Tuning a helical minibinder against arsenate reductase

The target was arsenate reductase from Rhodobacterales, possibly a single domain of the full protein. Its binding site combined loops and helical segments, with several arginines set among small residues such as threonine.

Target sequence: MEPIKIKEKGMRPSKMPDICAGGVHCATETEMILYGLKTCDTCRKALKSLPEAEFVDVRADGMPEGVLEMALAQFGTALVNTRSTTWRGLSEEQRGQAPLDLLRAHPTLMKRPLIVVGDGQMHLGWTAQTRTALGVS

Starting binder, 72 residues: PSEKYIIDIFAEMLIRLKKSRPSRAKLRILKRLYRILKEIAENVDNDELKLLRQEFREYIEELEEVLKKQEQ

A model of the two together, with the target as the first chain:
């Protein structure tokens, strides 16, 4: 099964949440949203290179459920940071939960940053691949 | 090697400290542990130590915010 493409037309259930921050439907097509934590150094570094990006602290402000679902569809289990002490501190039962439930209960488990561009493309992490894709050198 | 041992000890201490209630005493303990870990990480080139150092700092900042709100 192929991942769901964000810009695919016809995917408009009447109650599906908008992937744009704050529920604003694509009025911000050129906007870039960075989901992360205000205390995360990698997120801070990324924001310095992306002055146009809107920052959303996923612990303080939450993440739109539709964005989290789309990120899981695209990245799968790679979205979950199993190297973190948060993961290390979970029981075996907790680790067996669905990734969506895990990430809702433990926002620090999500790999950071998750960057969403106006056309719906998603990038995970502040890697060389992400920087190249976003035109940052 | 010895870096894995240090990582395991500090990670376990962070996990245990996160399970206890917020307090100024806990914050002081965390800051002392962070200072030690920072010095180790500055003298050893190890990505896991750097990640652990960052996790300590992140939690310290979170705890400071929680305690500040409780005192208002």
């Amino acid at each position: 099964m192929e991942p769901i493409k964000i810009k695919e037309k016809g995917m408009r259930p009447s109650k599906m949440p908008d992937i744009c921050a704050g529920g604003v439907h694509c009025a911000t097509e050129t906007e870039m949203i960075l989901y992360g934590l205000k205390t995360c150094d990698t997120c801070r570094k990324a924001l310095k290179s992306l002055p146009e990006a809107e920052f959303v602290d996923v612990r303080a402000d939450g993440m739109p459920e539709g964005v989290l679902e789309m990120a899981l569809a695209q990245f799968g289990t790679a979205l979950v940071n199993t190297r973190s002490t948060t993961w290390r501190g979970l029981s075996e039962e907790q680790r067996g939960q669905a990734p969506l439930d895990l990430l809702r209960a433990h926002p620090t488990l999500m790999k950071r940053p998750l960057i969403v561009v106006g056309d719906g493309q998603m990038h995970l992490g502040w890697t060389a691949q992400t920087r190249t894709a976003l035109g940052v050198s | 090697p010895s870096e894995k041992y240090i990582i395991d000890i500090f990670a376990e201490m962070l996990i245990r400290l996160k399970k206890s209630r917020p307090s100024r005493a806990k914050l002081r303990i965390l800051k002392r542990l962070y200072r030690i870990l920072k010095e180790i990480a500055e003298n050893v080139d190890n990505d896991e130590l750097k990640l652990l150092r960052q996790e300590f700092r992140e939690y310290i900042e979170e705890l400071e915010e929680v305690l500040k709100k409780q005192e208002q």

All structures and effects here were computed rather than measured, with each outcome resting on how a predicted interface was rated.

At the start, binder helix 1 lay against target T85, R88 and G89. Helix 3 ran from target R83, S84 and T85 across to the region around T39, C40 and R59. Each step was made on the current lead and compared with it.

Step 1, E61V, left computed binding about the same, so the starting design stayed. This helix 3 glutamate had rested against target T39 and formed a salt bridge with target R44. Valine kept only the T39 contact, which suggests that the bridge was worth little, as is common for charge pairs exposed to water.

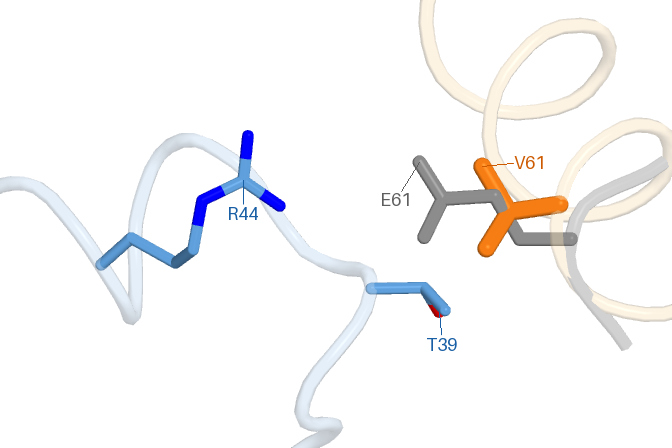
E61V beside target T39 and R44, with the old side chain in gray, the new one in orange and target residues in blue. These views use one predicted model apiece and draw its polar contacts as dashes; only those that persist from model to model count as bonds in the text.

Step 2, K18R, made the modelled interaction stronger and became the current lead. The lysine on helix 1 had only grazed target T85 and T86, whereas arginine formed a hydrogen bond to T85. Its longer reach and broad guanidinium group probably made it easier to bring a donor to the threonine.

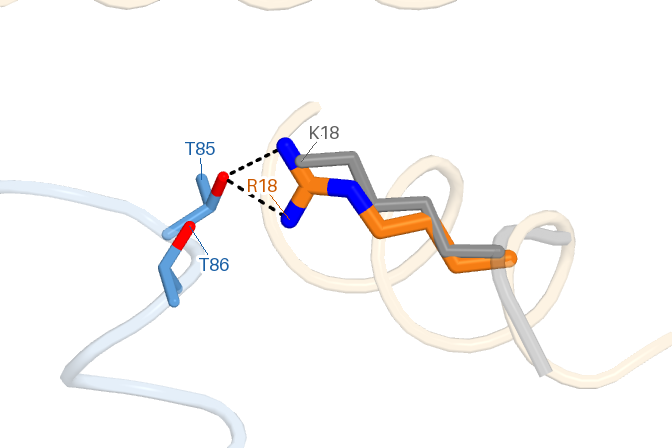
K18R with target T85 and T86.

Step 3, A11E+E65Q, was strongly disfavored by the calculation and was dropped. Binder A11 had sat against target R88, and binder E65 had paired with target K38. The variant could not be placed reliably on the target. Glutamate may have been too bulky where alanine fitted, despite the nearby positive charge, but position 65 lost its charge at the same time, so neither swap could be blamed alone.

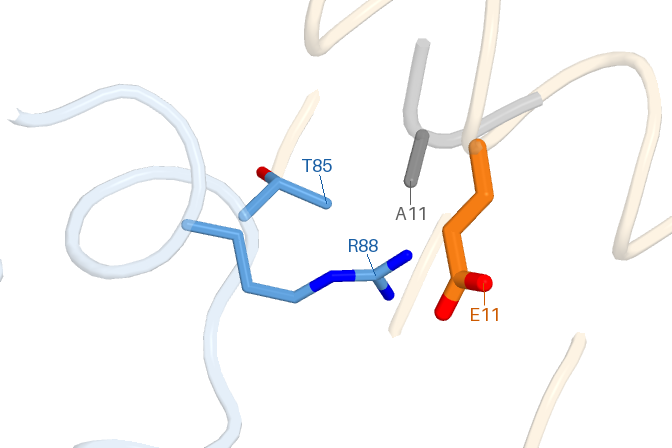
A11E with target T85 and R88.

With step 4, Q54D, computed binding went up sharply, and the swap was kept. The helix 3 glutamine had touched target C40. Aspartate fitted against both T39 and C40 and accepted a hydrogen bond from the backbone of target D41. A short carboxylate suits an exposed backbone NH, which may explain why an acid did well beside another acid. Nearby, binder R57 lost its bridge to target D41 and its hydrogen bond to the T39 backbone, resting against T39 instead. Binder E58 gave up its bridge to target R112 and came against target R59.

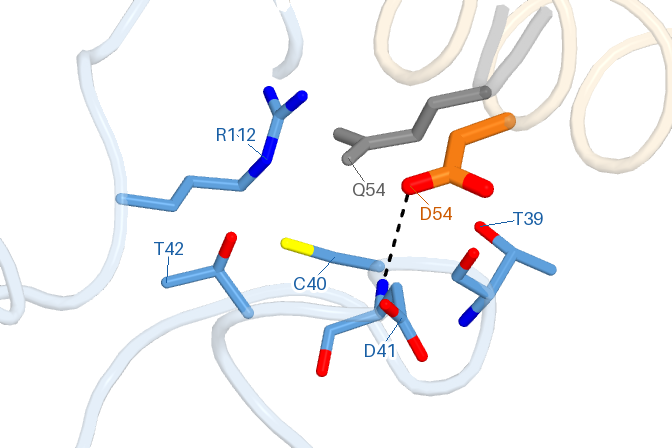
Q54D among target T39, C40, D41, T42 and R112.

Step 5, R21P, was neither favored nor disfavored by the calculation and was not kept. Neither residue had a lasting target contact from this binder loop. Binder I15 slipped off target T85, apparently at little cost.

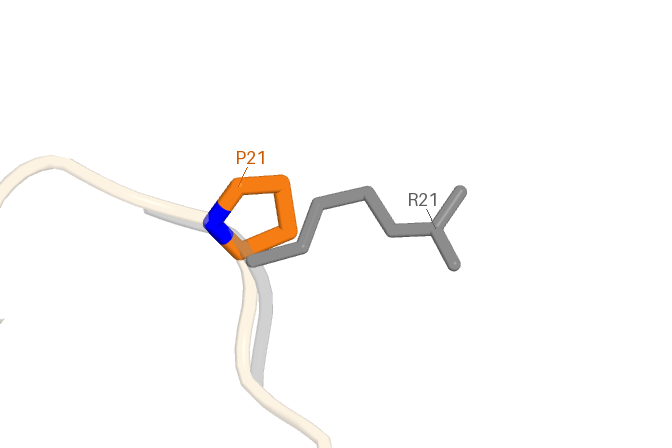
R21P, with no target residue near enough to be drawn.

Step 6, D8T+E61R, made the modelled interaction much weaker and was discarded. On helix 1, threonine lost the salt bridge that D8 had made with target R88, and binder A11 also left that arginine. Binder E61 had by now paired with target K38, so arginine there put like charges together, although it touched K38 and T39. Either the lost attraction or the added repulsion could have been responsible.

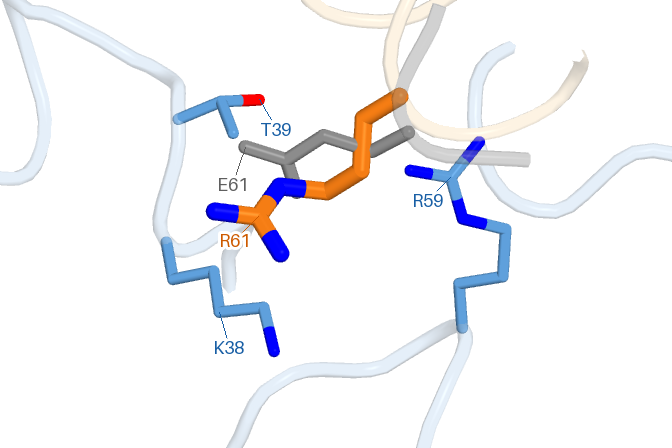
E61R with target K38, T39 and R59.

Step 7, E58W, was predicted to impair binding severely, and the current lead stood. From helix 3, the glutamate had lain against target L37, T39 and R59, with a hydrogen bond to T39 and a salt bridge to R59. Tryptophan touched L37, R59 and T108 but made neither polar interaction. The binder shifted, losing the hydrogen bond from its R18 to target T85 and the contact of its D54 with target C40. The large ring seems to have disturbed the fit of both helices.

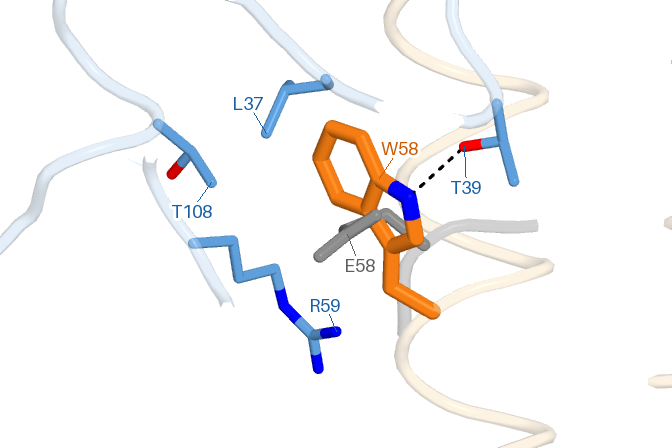
E58W with target L37, T39, R59 and T108.

In step 8, E65V, computed binding went down, so the glutamate stayed. In the current lead, E65 formed a salt bridge from late in helix 3 to target R59. Valine, short and uncharged, found no stable partner. Binder E58 also lost its hydrogen bond to target T39, and binder E61 its bridge to target K38, so E65 may have steadied its neighbors.

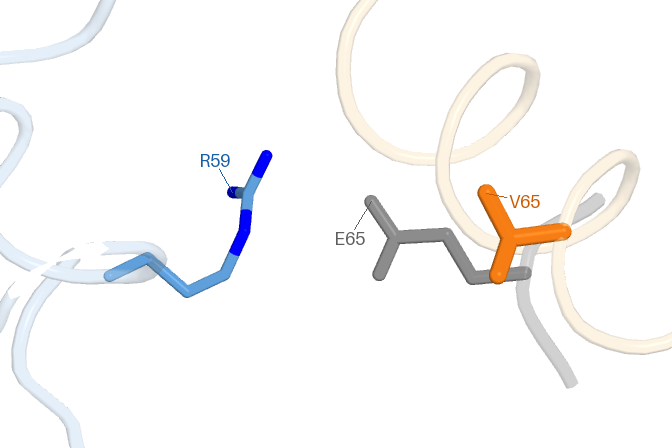
E65V with target R59.

Step 9, R18K+Q70L, greatly weakened the modelled interaction and was set aside. Lysine again merely brushed target T85 and T86, without the arginine's hydrogen bond, while binder position 70 had no consistent contact in either form. Binder R53 also lost a salt bridge to target D41. Step 2 makes the reversal at position 18 a likely contributor, though Q70L was not tested separately.

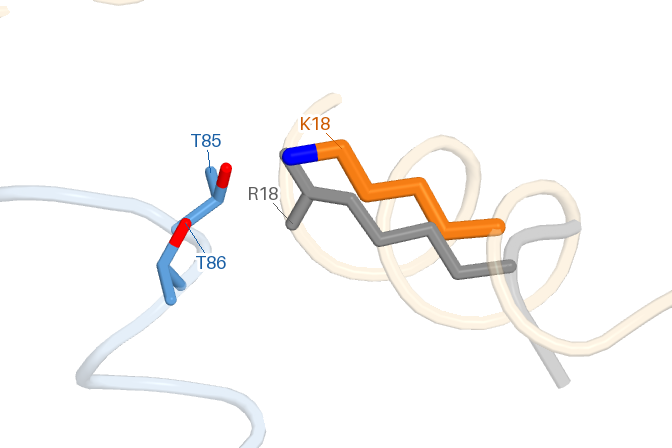
R18K with target T85 and T86.

Step 10, E65I, was disfavored by the calculation and left behind. Like valine, isoleucine gave up the bridge to target R59 without replacing it, and binder E61 again parted from target K38. A somewhat larger hydrophobic side chain was evidently no substitute for the acid.

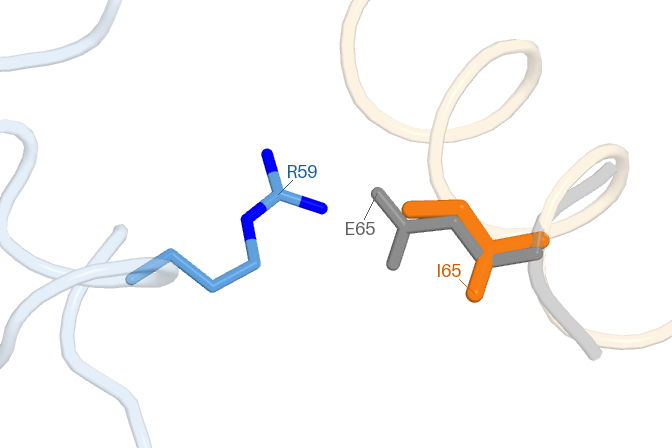
E65I with target R59.

After step 11, E55F+E61G, computed binding fell steeply, and neither swap was kept. Binder E55 had nestled against target S84 and T85, hydrogen bonding to both the backbone and side chain of T85, while binder E61 had bridged to target K38. No dependable arrangement emerged for the variant. Phenylalanine cannot make those hydrogen bonds and glycine tends to destabilize helices, so both swaps may have contributed.

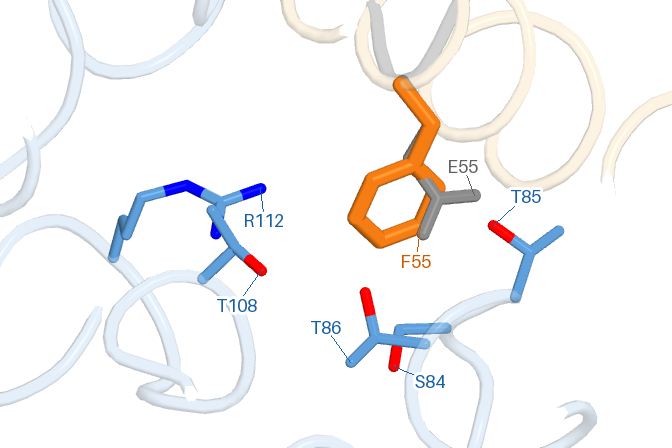
E55F laid onto the earlier design's pose, with target S84, T85, T86, T108 and R112.

Step 12, L14F, was predicted to impair binding and was not adopted. Both side chains met target T85 from helix 1, but with phenylalanine present, binder R18 lost its hydrogen bond to that threonine. The ring may have crowded the arginine, one helical turn away. On helix 3, R57 replaced R53 as the salt bridge partner of target D41.

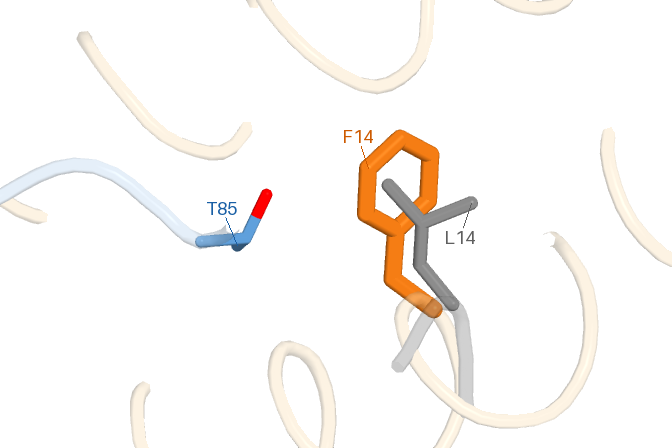
L14F with target T85.

Step 13, Y59A+E62V, was favored by the calculation, and the pair entered the current lead. Binder E62 had by then only skimmed target R59, whereas valine settled against it, plausibly using the arginine's nonpolar stem. Binder position 59 had no regular target contact before or after. Elsewhere, binder E48 gained a salt bridge to target R83, and binder E61 lost its bridge to K38. The valine contact offers one explanation, but an indirect effect of removing the tyrosine is also possible.

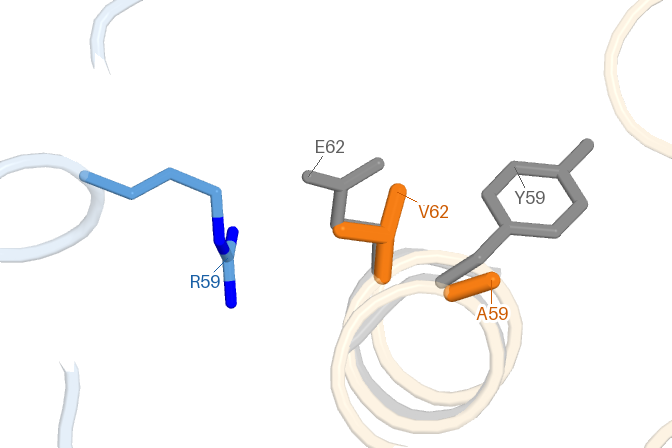
Y59A+E62V with target R59.

Step 14, D54K, sent computed binding far down, and aspartate was retained. D54 had fitted against target T39 and C40 while bonding to the D41 backbone, and the lysine variant had no trustworthy placement. Lysine is long, positive and unable to accept that hydrogen bond. Together with the glutamine replaced in step 4, this suggests a preference for a short, negatively charged acceptor.

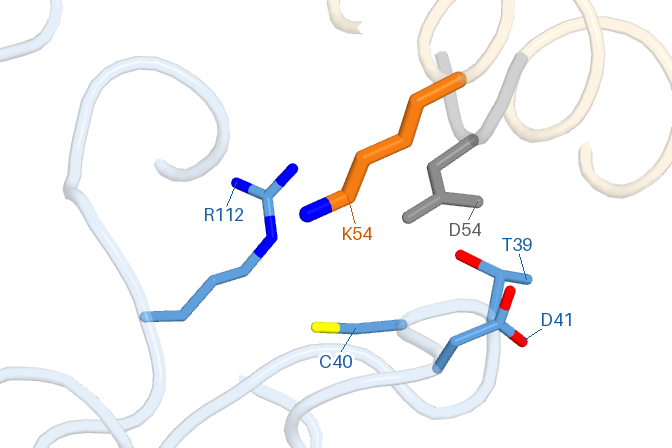
D54K with target T39, C40, D41 and R112.

With step 15, E65R, the modelled interaction got weaker, and the current lead was unchanged. Arginine lost the bridge to target R59 and made no persistent contact of its own, while binder E58 came away from target L37. Since valine and isoleucine had also fared worse, the missing acid was the simplest shared explanation.

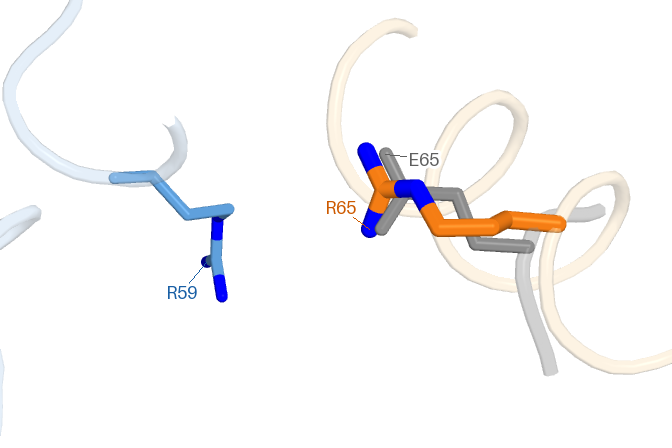
E65R with target R59.

Step 16, E61V+V66A, was predicted to improve binding and became the current lead. Binder E61 now lay at the fringe of target K38, T39 and R59, and valine was just as marginal near T39 and R59. Binder position 66 engaged the target in neither form. Binder L51 gained contact with target S84, but it had done so in step 15 too, so the contacts did not explain the gain. E61V alone had been neutral on an earlier background, which left the credit here unresolved.

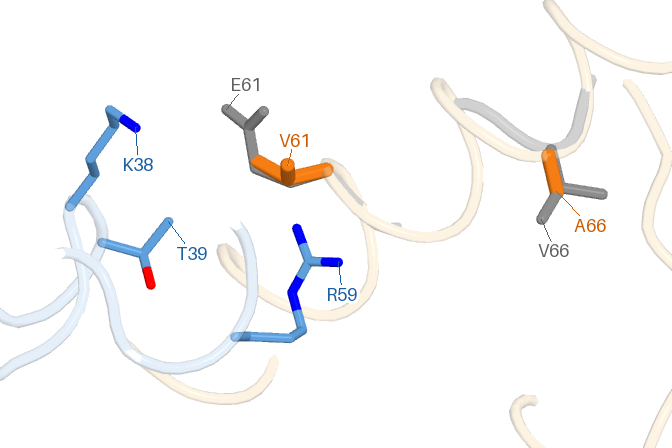
E61V+V66A with target K38, T39 and R59.

Step 17, L49I, made no appreciable difference to computed binding, and leucine stayed. Neither isomer held a target contact from this helix 3 position.

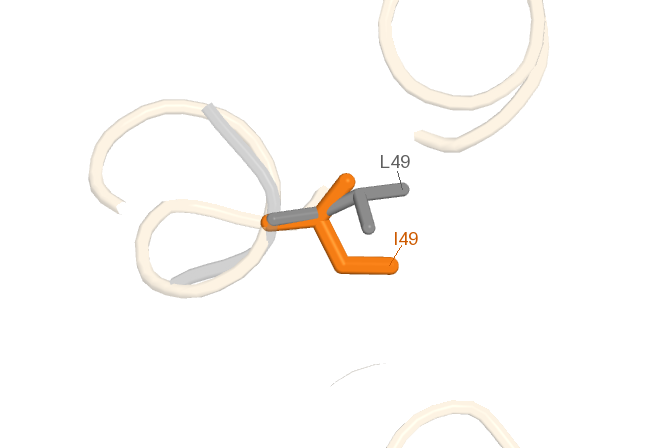
L49I, with no target residue close enough to be shown.

The best design was the one from step 16, carrying K18R+Q54D+Y59A+E61V+E62V+V66A. Its predicted binding was far better than that of the start, and its interface was modelled with confidence.

Final sequence: PSEKYIIDIFAEMLIRLRKSRPSRAKLRILKRLYRILKEIAENVDNDELKLLRDEFREAIVVLEEALKKQEQ

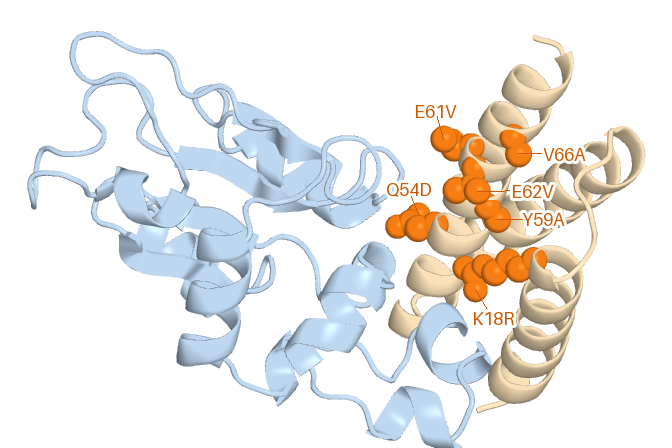
The whole final complex, with the target in pale blue, the binder in pale orange and side chains that differ from the start as orange spheres.

Against this target, the predictions favored well-placed acids along binder helix 3: a short D54 at the target D41 backbone, E58 at target T39 and R59, and E65 at target R59. Binder E55 held target T85 by hydrogen bonds, though it was only changed as part of a pair. Around these, binder L51 and V62 supplied nonpolar contact with target R83 and R59 respectively, and binder R53 paired with target D41. On helix 1, the favored arrangement had R18 bonding to target T85 with L14 beside it, and an acidic D8, a small A11 and a hydrophobic I15 around target R88.

The calculation disfavored the aromatic rings tried at binder positions 14 and 58, lysine at 54, and every replacement tried for the acid at 65. It tolerated valine in place of the acid at 61, so a salt bridge in the model was not by itself a reason to keep a charge.